# Side-chain swaps in a nanobody against a Parcubacteria response regulator

The target is a response regulator from the Parcubacteria group, possibly a single domain of it: MNTKVKILIIEDDKDQIFMYRFKFEKEGFAFFSARTGAEGIKTAKTEKPDLILLDLILINESGVDILEKLKADEAVKNIPVIILTNLAKKELKARAQELGIVDFIIKTQILPAELVARVKKALKI

Starting nanobody, numbered sequentially along the chain: QVQLVETGGGLVQAGGSLRLSCAASGNISSIYLMGWFRQAPGKQRELVAAIFKDGEAPYADSVKGRFTISRDNTKGSVYLQMNSLKPEDTAVYYCAASWNPYFSARFFYWGRGTQVTVSS

The predicted pose of the binder on its target:
Amino acid sequence: MNTKVKILIIEDDKDQIFMYRFKFEKEGFAFFSARTGAEGIKTAKTEKPDLILLDLILINESGVDILEKLKADEAVKNIPVIILTNLAKKELKARAQELGIVDFIIKTQILPAELVARVKKALKI
Amino acid sequence: QVQLVETGGGLVQAGGSLRLSCAASGNISSIYLMGWFRQAPGKQRELVAAIFKDGEAPYADSVKGRFTISRDNTKGSVYLQMNSLKPEDTAVYYCAASWNPYFSARFFYWGRGTQVTVSS
Repeated sequence: MNTKVKILIIEDDKDQIFMYRFKFEKEGFAFFSARTGAEGIKTAKTEKPDLILLDLILINESGVDILEKLKADEAVKNIPVIILTNLAKKELKARAQELGIVDFIIKTQILPAELVARVKKALKI
Repeated sequence: QVQLVETGGGLVQAGGSLRLSCAASGNISSIYLMGWFRQAPGKQRELVAAIFKDGEAPYADSVKGRFTISRDNTKGSVYLQMNSLKPEDTAVYYCAASWNPYFSARFFYWGRGTQVTVSS
């Protein structure tokens, strides 16, 4: 039981968190969530997830700023990050890619099973 | 272009059961995700259960084992069977639907709601 892969989502919409939790837990993952960047960074340090899903659109915060903080923090900078967002601005995607994300996914273009598969690919499992 | 109408609310004693129904009309072929939300006075609205076109149905932890969501894709109807009701389940229950087939979970169509009151 302690061998479950741990996923952290940083997302401010509780209904979306609910839906993603359902899918990932059904697939056997341990699922953690954070509704702010500060909570996300703290949870990444305490739970040490195997992968972070990060929305670029958060209330009162920039997801790119959160990504910068994650990649600058020695305790968590090596955790793979997938961007999962409805925002498709080229400048934000380019910046996220410069910061070393492993995938960039538009929420309205990916089915639930495909998202799980992309996470498994990023984790080489 | 979808209208949702809830029925089946009412007053029930704790431990009792109610069945909510929601009928969709209009362009129902575009509906992928349907669900039930509830809002108690002074509380934020919360998702209670949702159901995809393929029948997969997540539930809030507070209702697991007591509530069952089901849907009839040909009629465009969604149902919520509520058993073992508690006073904490008292709320206005809203039917909601989304044309979005993905977990982005934005519900675009809403009913007017039906009151459920559970007395102790």

All structures and binding effects here are computed rather than measured, and may be mistaken.

## Ala57Ile/Pro58Val

The CDR2 candidate Ala57Ile/Pro58Val is predicted to bind far worse than the starting nanobody, which remains the parent sequence. Originally, Pro58 rests against the target's helical Phe18 and Phe22, while Ala57 grazes Phe22. Two adjacent beta-branched residues may distort this stretch, but the candidate yields no reliable complex to inspect.

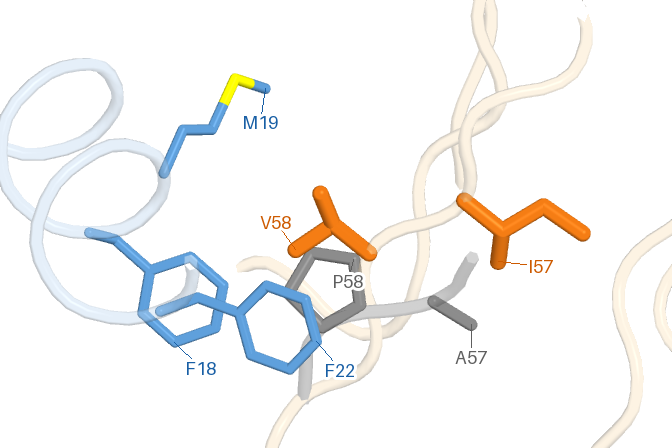
Ala57Ile/Pro58Val beside target Phe18, Met19 and Phe22, with old side chains gray, new ones orange and target residues blue. The close-ups each come from a single predicted structure, whose polar contacts are dashed; a bond that most other predictions lack is treated as absent in the text.

## Phe52Leu/Pro101Lys

Phe52Leu/Pro101Lys is predicted to improve binding and becomes the parent sequence. In CDR2, Leu52 only brushes target Met19, where phenylalanine packed. In CDR3, Lys101 lies against target Leu111, which proline scarcely reached. Lysine's long hydrocarbon stem plausibly suits that leucine, though neither swap is tested alone.

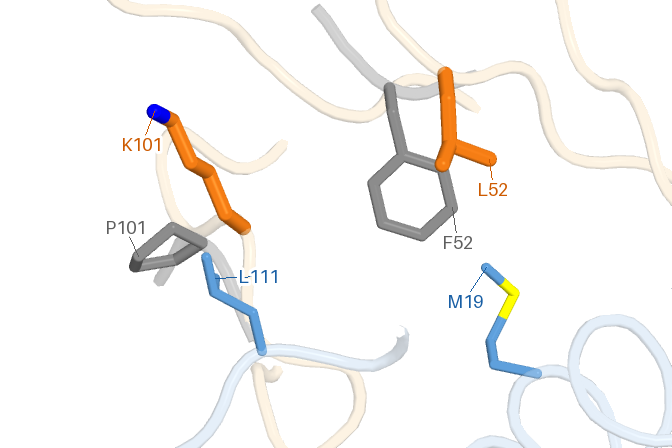
Phe52Leu/Pro101Lys with target Met19 and Leu111.

## Phe103Val/Ser104Asp

With Phe103Val/Ser104Asp in CDR3, predicted affinity rises, and both swaps carry forward. Phe103 contacted target Met19, Tyr20 and Pro112. Val103 gives up Met19 but adds Lys107, Ile110, Leu111 and Leu115, plus a hydrogen bond between its backbone and that of Ile110. The smaller side chain seems to let the loop settle closer. Asp104 keeps serine's contact with target Lys107 and adds Thr108, while binder Ala105 picks up Met19.

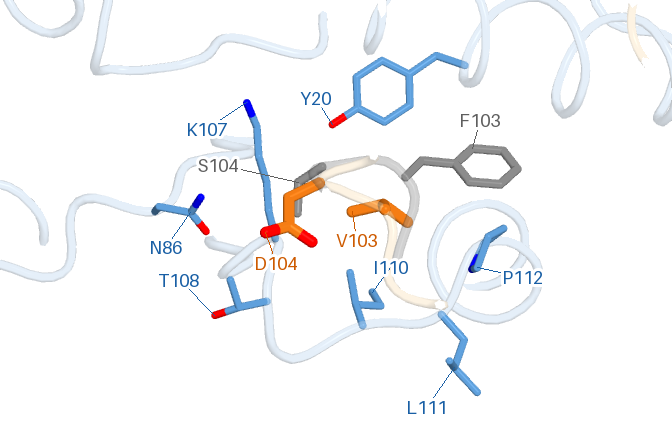
Phe103Val/Ser104Asp among target Tyr20, Lys107, Thr108, Ile110, Leu111 and Pro112.

## Pro58Tyr/Asp104Ile

Pro58Tyr/Asp104Ile is far inferior by the score and is dropped. In the parent sequence, Pro58 fits against target Phe18, Met19 and Phe22, and Asp104 against Lys107 and Thr108. Tyrosine might crowd the first site, but without a dependable model the cause stays open.

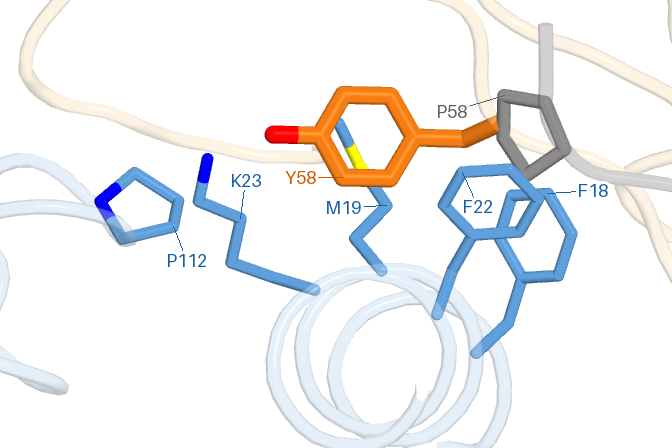
Pro58Tyr near target Phe18, Met19 and Phe22.

## Glu56Asp/Val103Phe/Asp104Ser

Glu56Asp/Val103Phe/Asp104Ser is predicted to impair binding, so the parent sequence stands. In CDR2, Asp56 preserves glutamate's contact with target Phe22 and its salt bridge to Lys26. The losses appear in CDR3: Phe103 forfeits the hydrogen bond to target Ile110 and much of valine's packing, and Ser104 loses Thr108. These two reversions are the likelier cause.

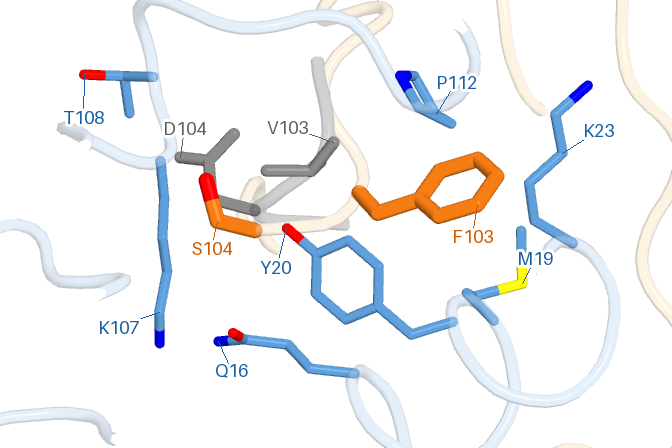
Val103Phe/Asp104Ser with target Met19, Tyr20, Lys107, Thr108 and Pro112.

## Pro58Tyr/Tyr102Lys/Val103Thr

For Pro58Tyr/Tyr102Lys/Val103Thr, predicted affinity falls sharply, and the candidate is set aside without a credible bound structure. Binder Tyr102 had covered the target loop from Thr108 to Leu111, and Val103 sat among largely nonpolar groups. Losing the aromatic ring and introducing threonine's hydroxyl could both be costly, as could the bulk at 58.

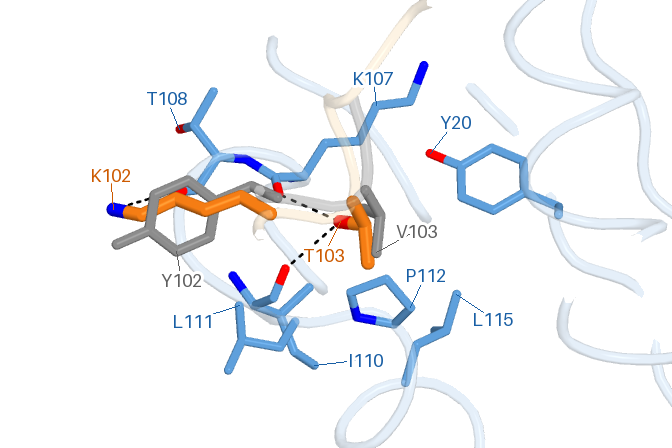
Tyr102Lys/Val103Thr beside target Tyr20, Thr108, Ile110, Leu111 and Pro112.

## Pro58Val/Asp104Tyr

Pro58Val/Asp104Tyr is predicted to bind much worse and is not kept. It disturbs both proline's seat on the target helix and aspartate's place beside target Lys107 and Thr108. No trustworthy complex emerges, so the two effects cannot be separated.

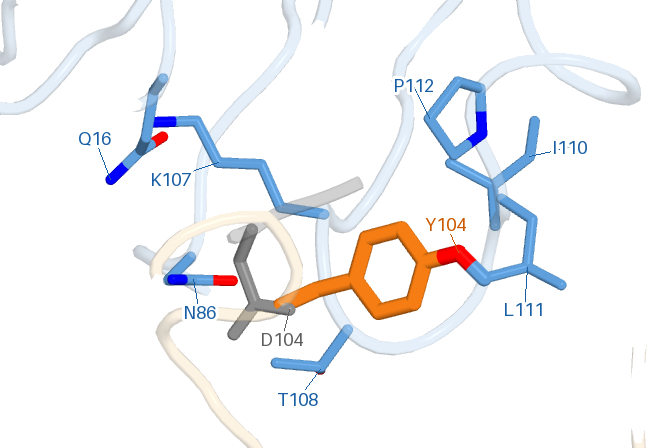
Asp104Tyr near target Gln16, Asn86, Lys107 and Thr108.

## Pro58Gly/Trp99Thr/Asp104Gly

Pro58Gly/Trp99Thr/Asp104Gly is superior by the score and becomes the parent sequence. Gly58 only skims target Phe18 and Phe22, but binder Leu33, Ala50 and Leu52 gain packing on Met19, Phe18 and Phe22, respectively. Gly104 trades aspartate's contacts for a backbone hydrogen bond to target Gln16.

Removing side chains may let the surfaces fit together better, despite binder Val103 losing target Leu111 and binder Ala105 losing Met19. Neither residue at CDR3 position 99 touches the target consistently, so that swap's contribution is unclear.

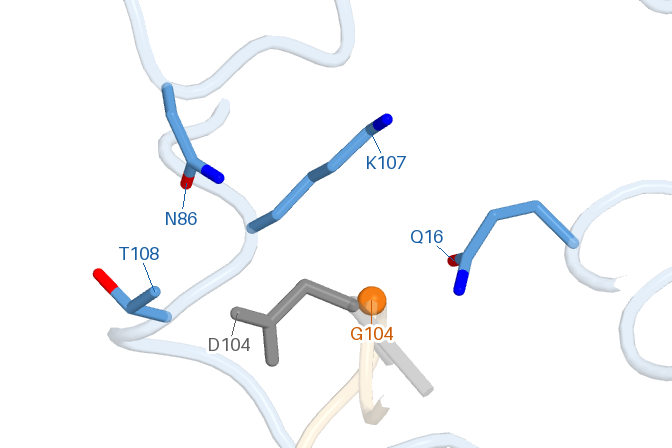
Asp104Gly with target Gln16, Asn86, Lys107 and Thr108.

## Ser98Gly/Lys101Pro/Val103Phe

Ser98Gly/Lys101Pro/Val103Phe is predicted to impair binding severely and is discarded. Pro101 makes only glancing contact with target Leu111, where lysine packed. Phe103 reaches target Lys23 but loses Leu84, Lys107 and Ile110, hydrogen bond included. Binder Ala50 also leaves target Phe18. Position 98 has no lasting contact either way, so the other two swaps offer the clearer explanation.

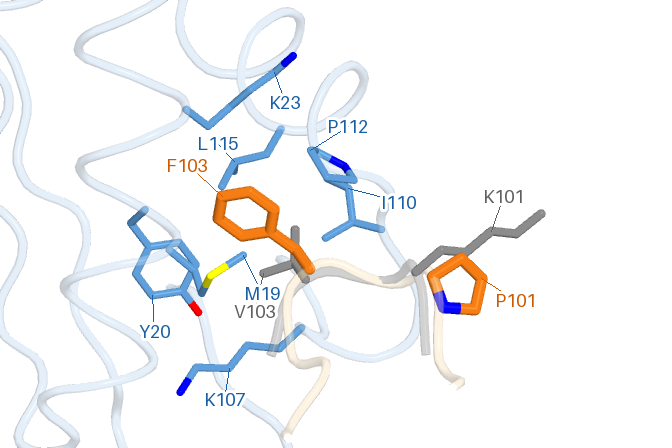
Lys101Pro/Val103Phe among target Tyr20, Lys23, Lys107, Ile110, Pro112 and Leu115.

## Gly58Asn/Arg106Lys

Predicted affinity for Gly58Asn/Arg106Lys falls steeply, leaving the parent sequence unchanged. Asn58 packs more against target Phe18 and Phe22 than glycine did, and Lys106 in CDR3 retains arginine's salt bridge to target Asp13. However, binder Ala50 loses Phe18, and binder Gly104 and Ala105 lose their backbone hydrogen bonds to target Gln16. A local gain in contact apparently comes at the expense of the wider fit.

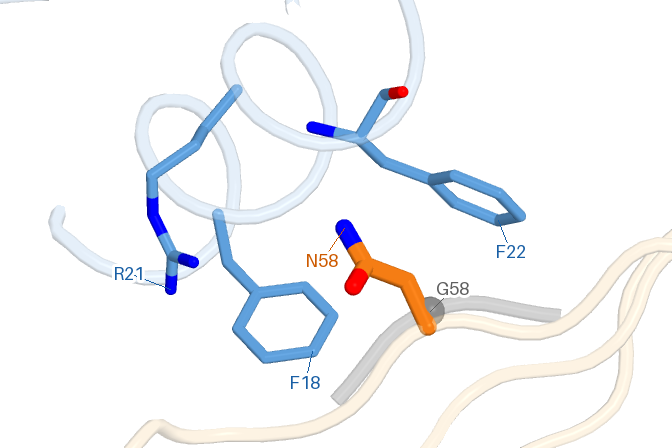
Gly58Asn beside target Phe18, Arg21 and Phe22.

## Lys101Pro/Val103Phe

Lys101Pro/Val103Phe, with Ser98 left intact, is far inferior by the score and is not retained. Here Pro101 still packs against target Leu111, and Phe103 keeps the hydrogen bond to Ile110. Yet valine's packing on target Leu84, Lys107 and Ile110 is gone, as is binder Ala105's bond to target Gln16. The Ile110 hydrogen bond alone seems insufficient.

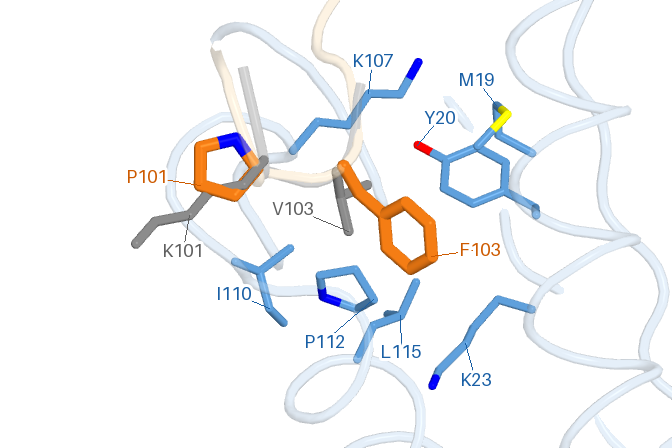
Lys101Pro/Val103Phe with target Met19, Tyr20, Lys107, Ile110 and Pro112.

## Gly58Ile/Lys101Phe

The candidate Gly58Ile/Lys101Phe is predicted to bind far worse, so the parent sequence stays. Hydrophobic side chains might seem natural partners for target Phe18, Phe22 and Leu111, which glycine and lysine faced. Their shapes may not fit, although the placement is too uncertain to show a clash.

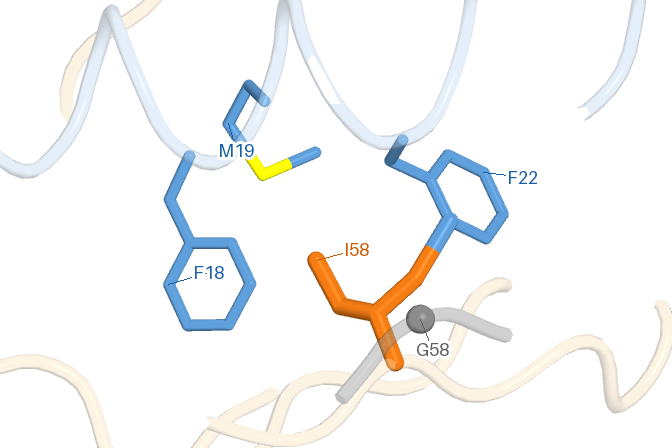
Gly58Ile near target Phe18, Met19 and Phe22.

## Val103Phe/Arg106Lys

Val103Phe/Arg106Lys is inferior by the score and is passed over. Phe103 shifts toward target Met19 and Lys23, giving up valine's hold on Leu84, Lys107, Ile110 and Leu115. Lys106 loses the salt bridge to target Asp13, and binder Ala50 and Ala105 lose target Phe18 and Gln16. Lysine made that bridge earlier, suggesting that it depends on loop position as well as charge.

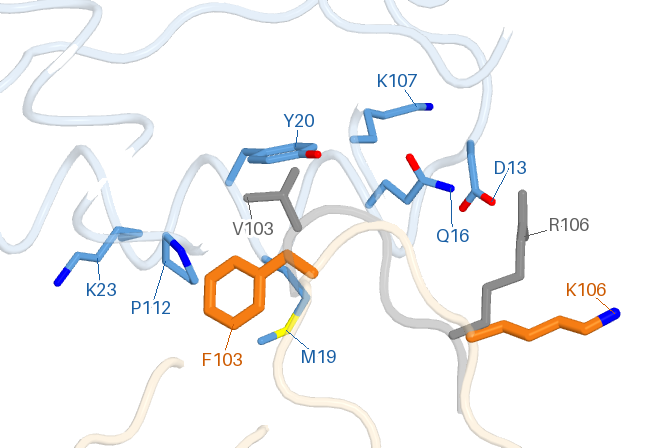
Val103Phe/Arg106Lys with target Asp13, Gln16, Met19, Tyr20 and Lys23.

## Gly58Ser/Val103Pro

Gly58Ser/Val103Pro is predicted to impair binding greatly and is not adopted. Pro103 contacts only target Met19, Tyr20 and Pro112, and lacks an amide hydrogen, which may explain the lost backbone bond to Ile110. Ser58 leans on target Phe22 as the helix contacts rearrange: binder Leu33, Ala50 and Leu52 lose their partners, while Leu47 and Ala50 meet target Met19 and Ala60 meets Phe18.

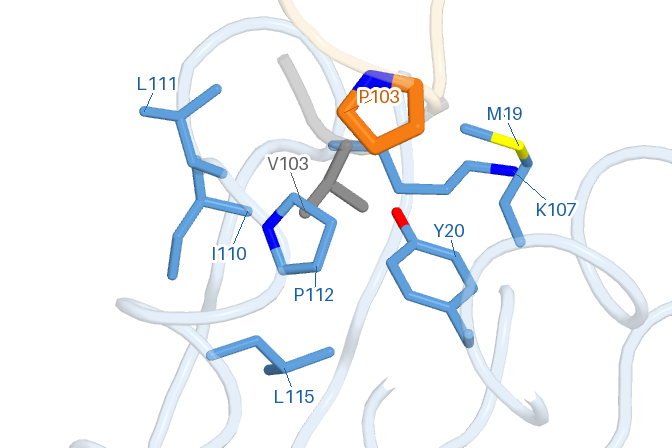
Val103Pro among target Met19, Tyr20, Lys107, Ile110, Pro112 and Leu115.

## Leu52Ile/Glu56Arg

With Leu52Ile/Glu56Arg, predicted affinity falls a long way, and neither swap is kept. Ile52 has only a light touch on target Phe22, where leucine packed, and binder Ala50 loses target Phe18. Glu56 lay against target Phe22 and Lys26, whereas Arg56 brings positive charge near target Lys23. Repulsion probably compounds the looser packing.

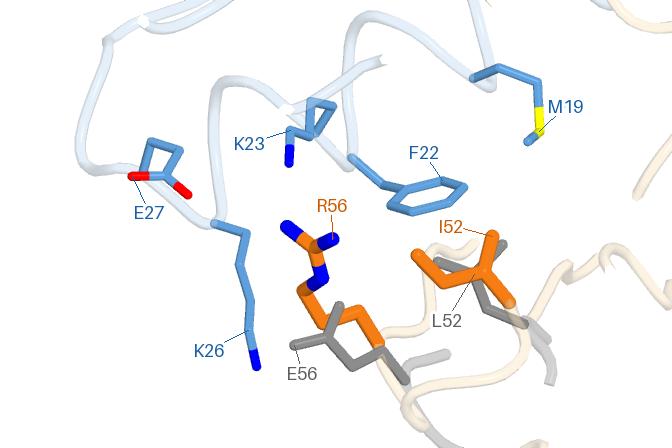
Leu52Ile/Glu56Arg beside target Met19, Phe22, Lys23 and Lys26.

## Leu33Asn/Gly58Trp/Lys101Val

Leu33Asn/Gly58Trp/Lys101Val is predicted to bind much worse and is dropped. It makes CDR1's contact with target Met19 polar, puts a large ring beside target Phe18 and Phe22, and shortens the side chain facing target Leu111. Any of these could matter, and no convincing complex forms to distinguish them.

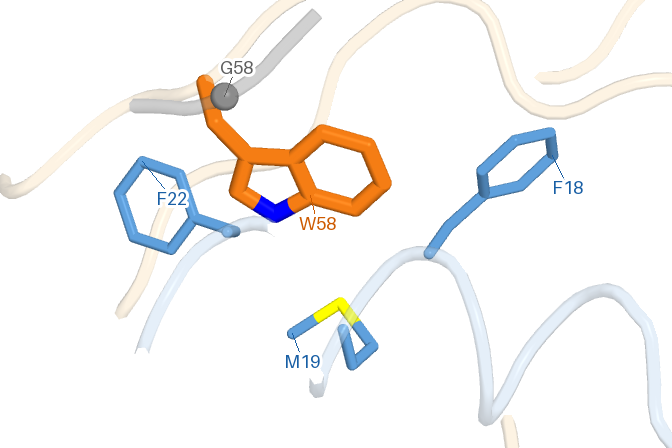
Gly58Trp near target Phe18, Met19 and Phe22.

## What this target wants from a binder

The best design carries Phe52Leu/Pro58Gly/Trp99Thr/Pro101Lys/Phe103Val/Ser104Gly. It forms a confidently modelled interface and is predicted to bind far better than the starting nanobody.

Its sequence: QVQLVETGGGLVQAGGSLRLSCAASGNISSIYLMGWFRQAPGKQRELVAAILKDGEAGYADSVKGRFTISRDNTKGSVYLQMNSLKPEDTAVYYCAASTNKYVGARFFYWGRGTQVTVSS

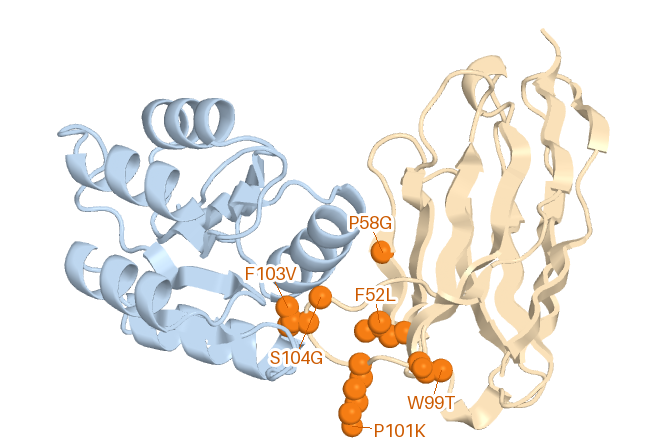
The whole final complex, with the target pale blue, the binder pale orange and side chains that differ from the start as orange spheres.

The predictions favor a compact, nonpolar valine at binder position 103, nestled among target Tyr20, Leu84, Lys107, Ile110, Pro112 and Leu115 and hydrogen-bonded to the Ile110 backbone. Beside it, Lys101 and aromatic Tyr102 cover target Leu111. Small Gly104 and Ala105 offer their backbones to target Gln16, and positive Arg106 pairs with target Asp13.

On the target helix, the predictions favor modest hydrophobic side chains: binder Leu33 on Met19, Leu47 and Ala50 on Phe18, and Leu52 on Phe22. Glycine at 58 appears to leave room for this packing, and an acidic residue at 56 suits target Lys26. The unchanged framework also contributes, with Phe37 against target Asp15 and Gln44 and Arg45 hydrogen-bonding to target Lys14.

The predictions argue against phenylalanine, proline or threonine at 103, restoring a side chain at 58, bulk at 104, and positive charge at 56. Because every candidate combines swaps, these preferences are inferences, best supported where they recur, at 58 and 103.